The target was the co-chaperone HscB C-terminal oligomerisation domain-containing protein from Gammaproteobacteria.

Target sequence: MAEPGSFYRAPVLAGELVDRISILRIRRQRMDDTDSLLNVEQELAALELTGSALLTNPALQPLLEELQGMNEALWEIEEALRDCEQVHDFSEYFIRLARSAYITRDERASVKRRINFLAGPAIIEEKNHAAH

Starting minibinder sequence: QSLSPRARAIIVRVLHIVVGQGDYPAGIAYLRRRIEALRRDPDAARRDIQVLTGFLVVVQRMYAEEERAARAR

The predicted pose of the binder on its target:
């Protein structure tokens, strides 16, 4: 357990918190590097504890499902973009992937704003130099 | 909590149809059929259905944005 005086609280919006949780859940599933997985598991556990009321709020469930679907789609789109880069395939397919990523990121920002509106800000515990 | 390989494969296939082929109506129809099939499957993970349902909303919004962009040209 970290020492009591080593944490600082900084306000974070609910949408940012649940988005980070969503992304970490995907990384945990997709990564196989042991050191990265330990870091991911530690951060995810802390954030899930902090965000538990948001994650169980019935009014947010449709938006949380949307957010998770967006992040799963972005992971696949970004993998496909990297595959194209590796073989230097900059065809129309690459352009459509890039546009799809851009559109999805904009929609994710919109979903996060709607989560913020319904839930209000959440506070995350962070060390001072990491948060500010 | 993890998305199954089956559900991931559905996402990949839908993205191929909508992004690769540019055929949003076909991709949406496919995704709806797969979600309905999972709802009838007693072995299907509830998490898979939830995530794919959210993904369906995302694809529908991508389609609306593509249509909006086409009209603006």
């Amino acid at each position: 357990m970290a020492e009591p005086g080593s944490f600082y609280r900084a306000p974070v919006l609910a949408g940012e918190l649940v988005d980070r949780i969503s992304i970490l859940r995907i990384r945990r599933q997709r990564m196989d590097d042991t050191d990265s997985l330990l870091n991911v598991e530690q951060e995810l556990a802390a954030l899930e504890l902090t965000g538990s009321a948001l994650l169980t709020n019935p009014a947010l469930q449709p938006l949380l499902e949307e957010l998770q679907g967006m992040n799963e789609a972005l992971w696949e789109i970004e993998e496909a973009l990297r595959d194209c880069e590796q073989v230097h395939d900059f065809s129309e397919y690459f352009i459509r992937l890039a546009r799809s990523a851009y559109i999805t990121r904009d929609e994710r920002a919109s979903v996060k704003r709607r989560i913020n509106f319904l839930a209000g800000p959440a506070i995350i515990e962070e060390k001072n130099h990491a948060a500010h | 909590q993890s998305l199954s390989p089956r559900a991931r494969a559905i996402i990949v296939r839908v993205l191929h149809i909508v992004v690769g082929q540019g055929d949003y109506p076909a991709g949406i129809a496919y995704l709806r059929r797969r979600i309905e099939a999972l709802r009838r499957d007693p072995d299907a993970a509830r998490r898979d259905i939830q995530v794919l349902t959210g993904f369906l909303v995302v694809v529908q919004r991508m389609y609306a944005e593509e249509e909006r962009a086409a009209r603006a040209r």

All structures, and all judgments of whether a substitution helped, harmed or left binding alone, were computed rather than measured.

## Mutant 1: R8L, V51F

With the starting binder as the template, R8L and V51F greatly reduced predicted binding. Binder R8, in helix 1, had lain against target R30 despite their shared charge, and V51, in helix 3, against target Q68. The mutant could not be placed reliably on the target, so the loss of the arginine could not be distinguished from crowding by the new ring.

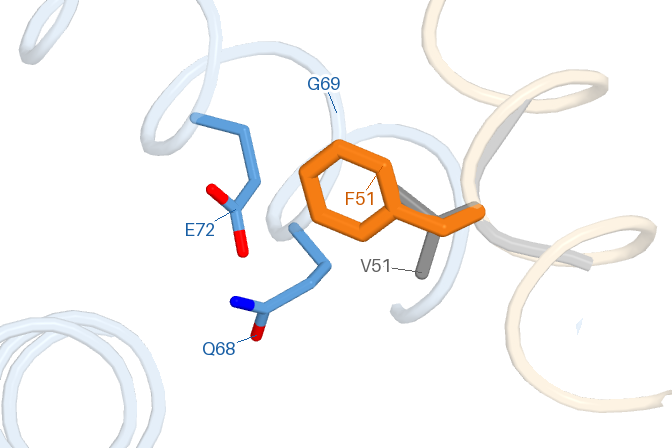
V51F overlaid on the template's pose near target Q68, G69 and E72, with the old side chain gray, the new one orange and target residues blue. The close-ups each come from a single predicted structure, whose polar contacts are dashed; the text follows the consensus of the predictions, so the two can differ.

## Mutant 2: R8D, E66L

R8D with E66L made the starting binder much less likely to bind, by the model. An aspartate might have been expected to suit target R30, but it is far shorter than the arginine it replaced, and E66L removed the binder carboxylate that had paired with target R99. No dependable complex emerged to show which mattered.

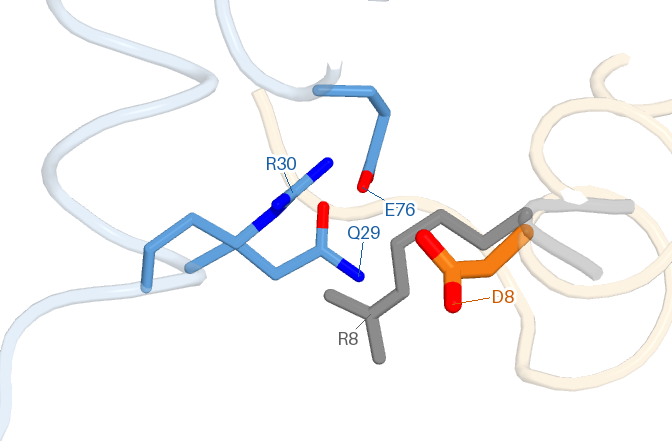
R8D superimposed on the template's pose, with target Q29, R30 and E76.

## Mutant 3: L3M, V58F

The predicted effect of L3M and V58F was strongly positive, and this mutant became the template. In the binder's N-terminal loop, M3 kept the leucine's backbone hydrogen bond to target Q29 and its contact with target E72. In helix 3, V58 had reached only target M70, whereas F58 also met target T104 and E107. Binder L15 and F55 gained contacts with target A73 and G69, respectively, while binder E65 lost target I103. The ring plausibly filled space that valine had left open, although neither substitution was tested alone.

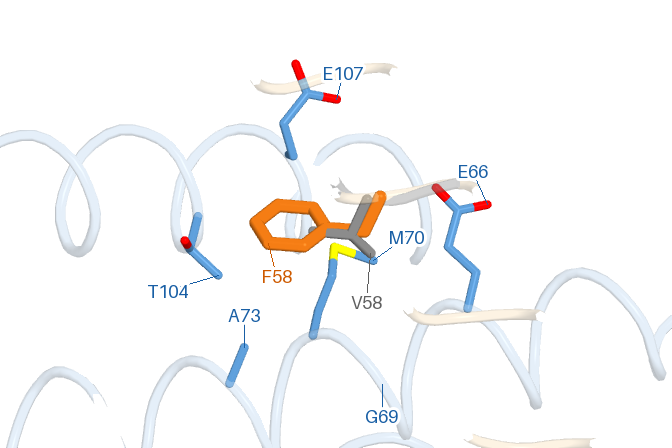
V58F among target E66, G69, M70, A73, T104 and E107.

## Mutant 4: V12Q, G54E

Combining V12Q with G54E sharply reduced predicted binding, and the template was kept. Binder V12 had rested on target E76, and G54 had only grazed target E65 and E66. A glutamate at 54 would bring bulk and negative charge to that acidic patch, a possible cause that the mutant's uncertain placement left unconfirmed.

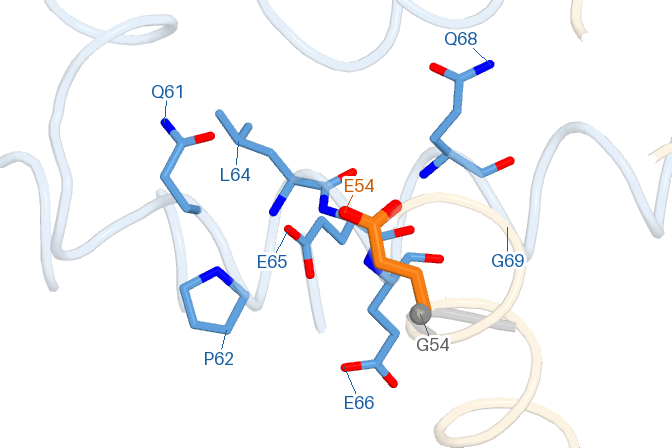
G54E laid onto the template's pose beside target E65, E66 and their neighbors.

## Mutant 5: Q1R, E65R

Q1R and E65R improved predicted binding, and both entered the template. Binder E65 had sat near the like-charged target E107. The arginine instead formed salt bridges with target D106 and E107 and lay against target I103. Binder Q1 had lacked a steady partner, and R1 came near the positive charge of target R25. The charge reversal at 65 offered the clearer explanation, though it was not isolated.

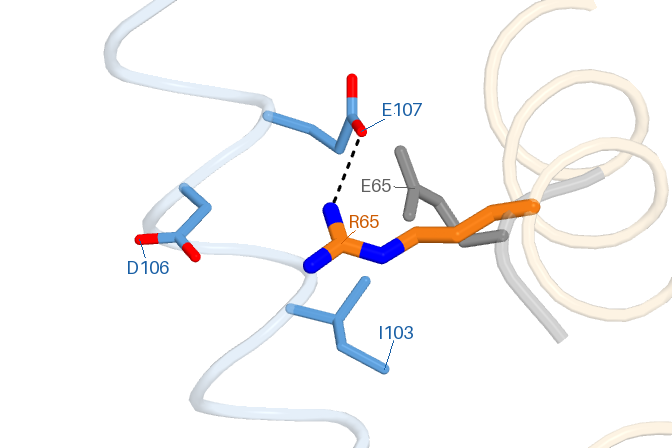
E65R with target I103, D106 and E107.

## Mutant 6: F58Y, R65F

For F58Y with R65F, the predicted effect was strongly negative, and neither was retained. The first added a hydroxyl to the ring seated against target M70, T104 and E107, and the second removed the charge that had paired with target D106 and E107. Either could have been costly, but the model gave no trustworthy arrangement to inspect.

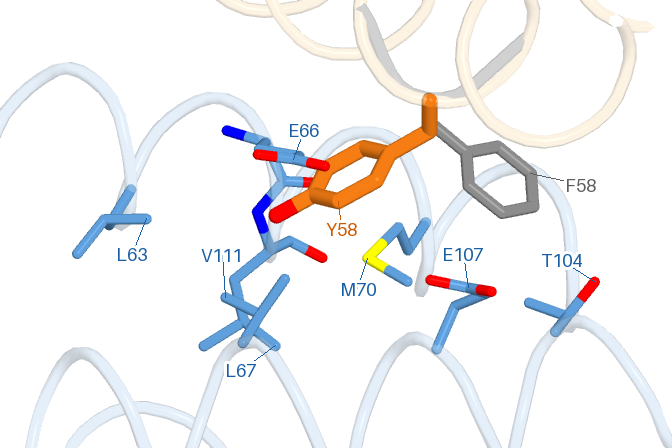
F58Y overlaid on the template's pose, with target residues including M70, T104 and E107.

## Mutant 7: R8S, V19Y

A binder carrying R8S and V19Y was far less likely to bind than the template, by the model, and was set aside. S8 hydrogen-bonded to target E76 but gave up the arginine's packing against that residue and target R30. Y19 preserved the valine's contacts with target R96, L97 and S100, including the backbone hydrogen bond to R96, and added target Y93.

Elsewhere, binder I11 shifted from target E72 to E76 and binder M62 gained target I103, while binder L15 and F58 lost target A73 and E107, respectively. The added contacts did not compensate, perhaps because the binder as a whole sat less favorably.

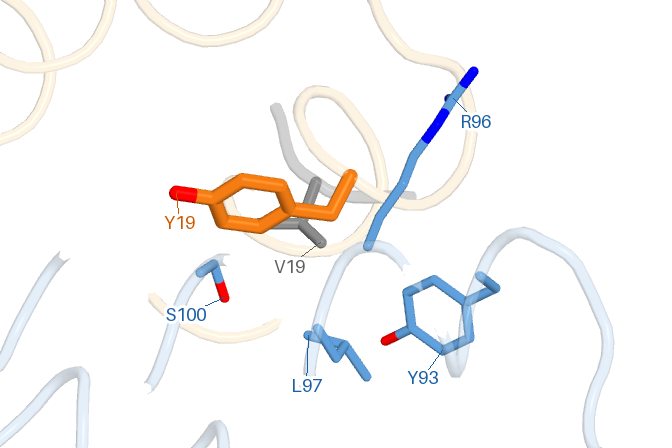
V19Y beside target Y93, R96, L97 and S100.

## Mutant 8: F58Y, R65M

Pairing F58Y with R65M greatly reduced predicted binding, leaving the template as it was. Y58 stayed against target M70 and T104, hydrogen-bonded to the latter, and traded target E107 for A73. M65 touched target I103 and E107, and binder R61 also settled against E107, but the salt bridges from position 65 were gone. This suggested that nonpolar contact was a poor replacement for charge pairing, although burial of the tyrosine hydroxyl may also have carried a cost.

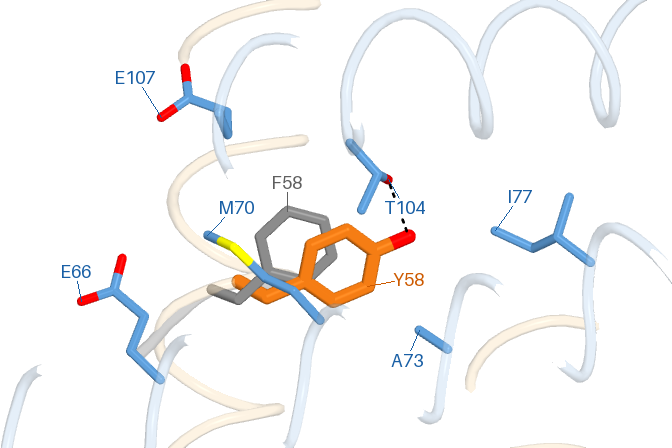
F58Y among target E66, M70, A73, I77, T104 and E107.

## Mutant 9: F58M, R61P

F58M and R61P had a large negative predicted effect and were dropped. The mutant lacked both the ring at 58 and the arginine that had formed salt bridges with target E66 and E107, and its position on the target was unresolved. Proline cannot donate a backbone hydrogen bond and may also have distorted helix 3.

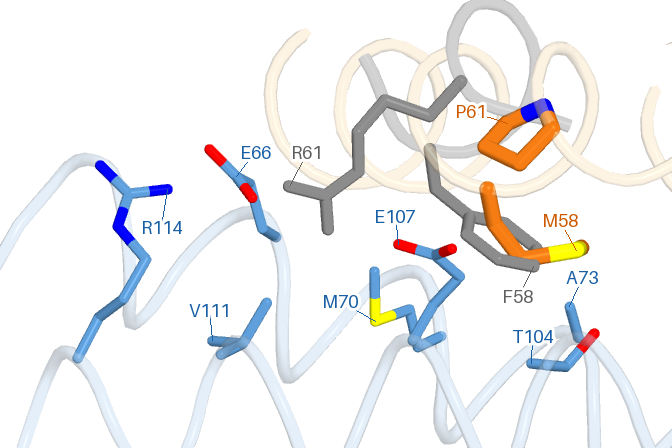
F58M and R61P with target residues including E66, M70, T104, E107 and R114.

## Mutant 10: R8F, F58V

With R8F and F58V, predicted binding fell far below that of the template, which was retained. Binder R8 had lain along target R30 and E76, and position 58 returned to the valine that had earlier reached only target M70. No reliable complex was obtained, so weaker packing at these sites remained a conjecture.

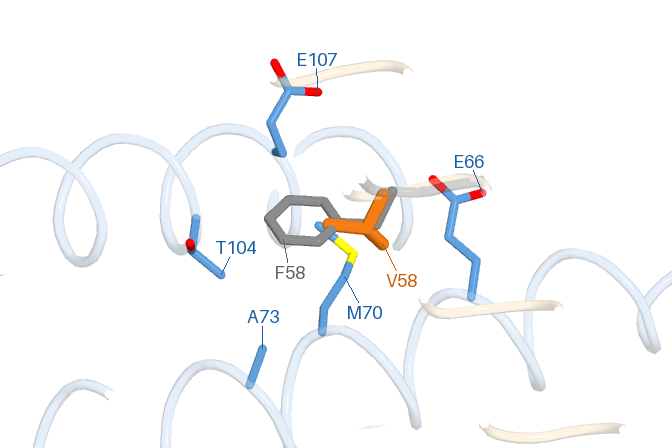
F58V superimposed on the template's pose near target E66, M70, A73, T104 and E107.

## Mutant 11: M3L, R47F

M3L and R47F made the binder more likely to bind, by the model, and gave a new template. The restored leucine made the same contacts as methionine with target Q29 and E72. In helix 3, R47 had been close to target R25, whereas F47 lay against target Q68. Exchanging a likely repulsion for packing along a glutamine side chain was a reasonable explanation, though a contribution from M3L could not be excluded.

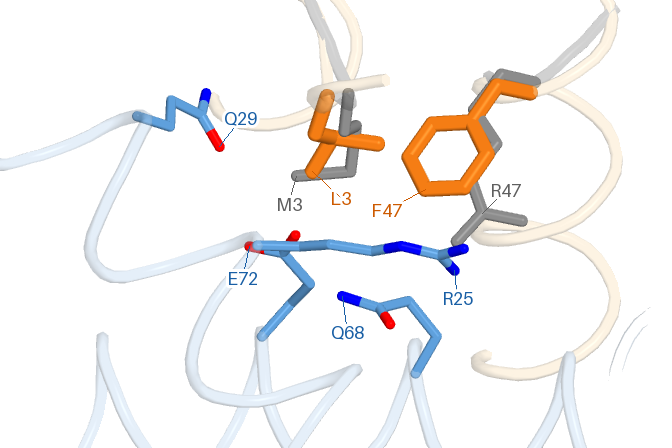
M3L and R47F with target R25, Q29, Q68 and E72.

## Mutant 12: R1G, L3D

R1G with L3D reduced predicted binding and was not carried forward. In the template, R1 made a backbone hydrogen bond to target R28, but G1 had no lasting contact. D3 touched target Q29 without the former backbone hydrogen bond and placed a negative charge near target E72, where leucine had packed. Binder S2 also lost Q29. Added flexibility and repulsion probably loosened the loop.

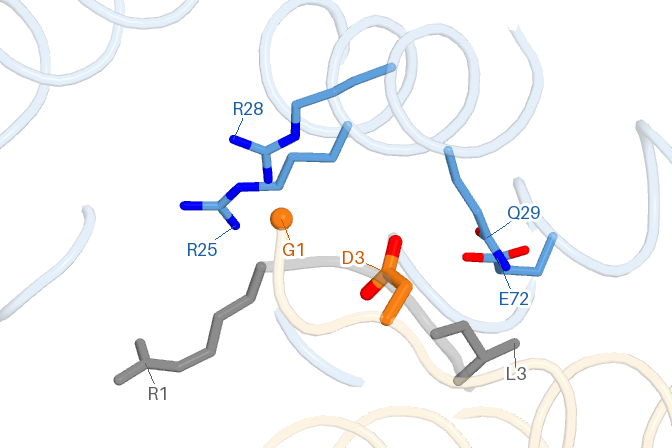
L3D and R1G near target R25, R28, Q29 and E72.

## Mutant 13: R1W, E66Q

The predicted effect of R1W and E66Q was negative, so the template stood. W1 preserved the backbone hydrogen bond to target R28. Binder E66 had only brushed target I103, and Q66 had no consistent partner. These small differences did not explain the result.

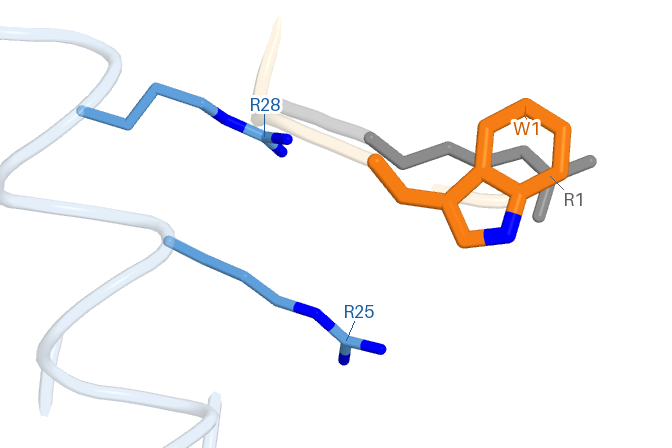
R1W beside target R25 and R28.

## Mutant 14: I11F, V51A

Introducing I11F and V51A left the binder less likely to bind, by the model, and both were discarded. F11 extended the isoleucine's contact with target E72 to G69 and A73, and binder R8 gained salt bridges with target E76 and E79. However, A51 scarcely reached target Q68, on which valine had rested, and binder F55 lost target G69. The gains along helix 1 may have been outweighed by poorer seating of helix 3.

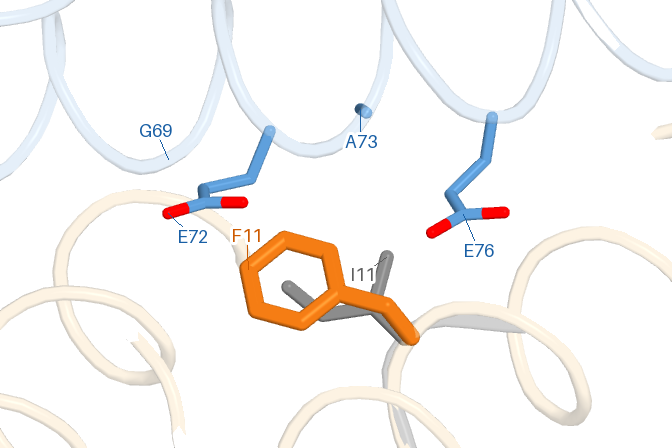
I11F with target G69, E72, A73 and E76.

## Mutant 15: G54S, F58Y

G54S and F58Y together reduced predicted binding severely, and the template was kept. No credible binding geometry was found, even with binder R65 intact. Serine may have crowded target E65 and E66, which glycine had approached closely, or the tyrosine hydroxyl may have fitted poorly near target M70 and T104.

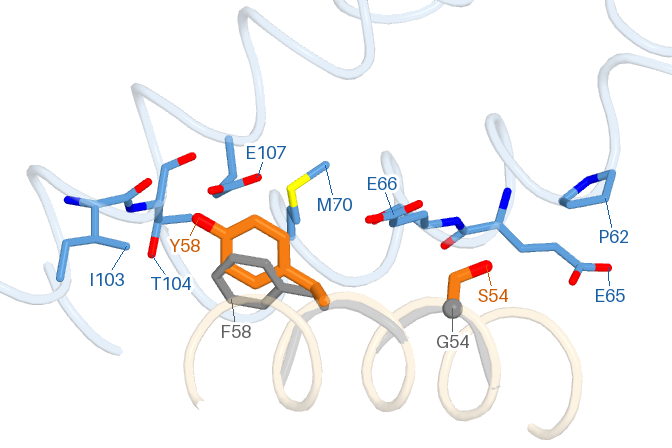
F58Y and G54S laid onto the template's pose, with target residues including E65, E66, M70 and T104.

## Mutant 16: V12R, L15M

After V12R and L15M, predicted binding was essentially unchanged, and the template was not replaced. M15 touched target A73 and I77 as leucine had. R12 kept the valine's contact with target E76 and formed salt bridges with target E76 and E79, but it also approached target R30, and binder R8 lost its packing against E76. These gains and losses may have cancelled.

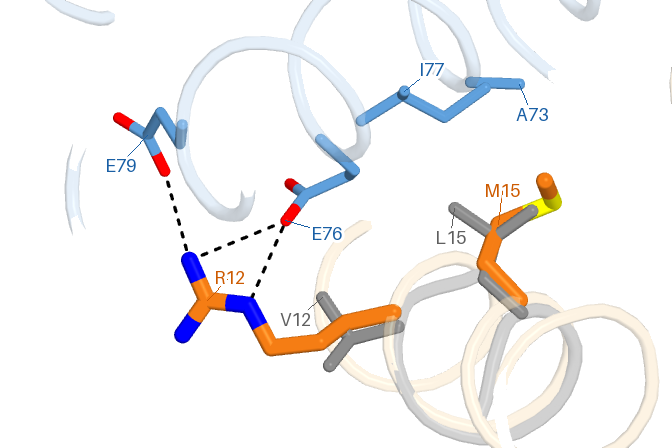
L15M and V12R near target A73, E76, I77 and E79.

## Mutant 17: R1S, R8M

R1S with R8M had a strongly negative predicted effect and was not adopted. Binder R1 had made a backbone hydrogen bond to target R28, and R8 had contacted target R30 and E76. The mutant could not be positioned with any certainty. Methionine offers much of arginine's length without its charged tip, so length alone may not have sufficed at 8, although R1S could also have contributed.

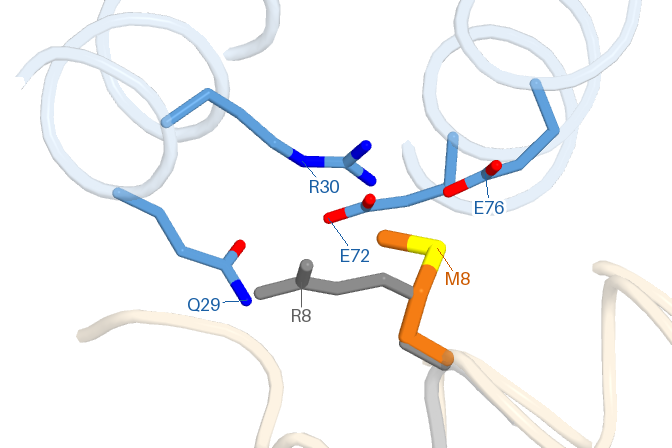
R8M overlaid on the template's pose near target Q29, R30, E72 and E76.

## Final design and predicted preferences

The best design was mutant 11, which differed from the start by Q1R, R47F, V58F and E65R. Its predicted binding was greatly improved, and its interface was modelled with confidence.

Final sequence: RSLSPRARAIIVRVLHIVVGQGDYPAGIAYLRRRIEALRRDPDAARFDIQVLTGFLVFVQRMYAREERAARAR

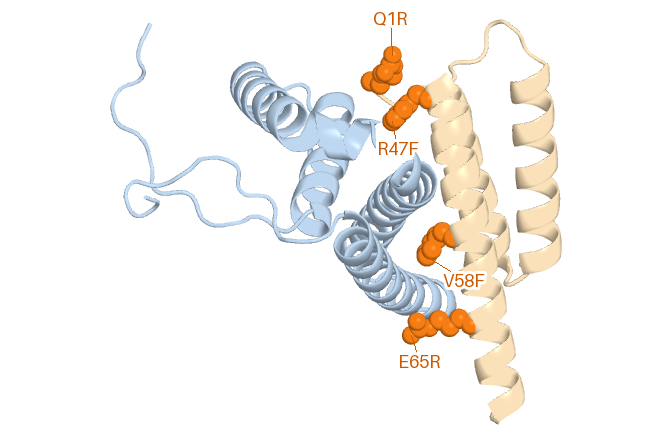
The whole final complex, with the target pale blue, the binder pale orange and side chains that differ from the start as orange spheres.

Because substitutions came in pairs, preferences at single positions were inferred. On binder helix 3, the predictions favored phenylalanine at 58 against target M70, T104 and E107, and arginine at 65 beside target D106 and E107, with binder R61 pairing with target E66. They also favored nonpolar F47 and V51 against target Q68, and glycine at 54.

On helix 1, the favored design used aliphatic side chains at 11, 12, 15 and 19 to cover target E72, E76, A73 and I77, and the patch around target L97. It kept R8 despite the nearby target R30, and every mutant that replaced this arginine was predicted to bind far worse. In the binder's loop, R1 and either leucine or methionine at 3 suited the surface around target R28, Q29 and E72.

The predictions argued against acidic residues at binder positions 3, 54 and 65, all near target carboxylates, and against uncharged replacements for R65. Mutants with tyrosine, methionine or valine at 58, alanine at 51 or proline within helix 3 were also disfavored. Extra contacts did not improve predicted binding in mutants that also gave up the packing of R8 or V51 or the salt bridges of R65.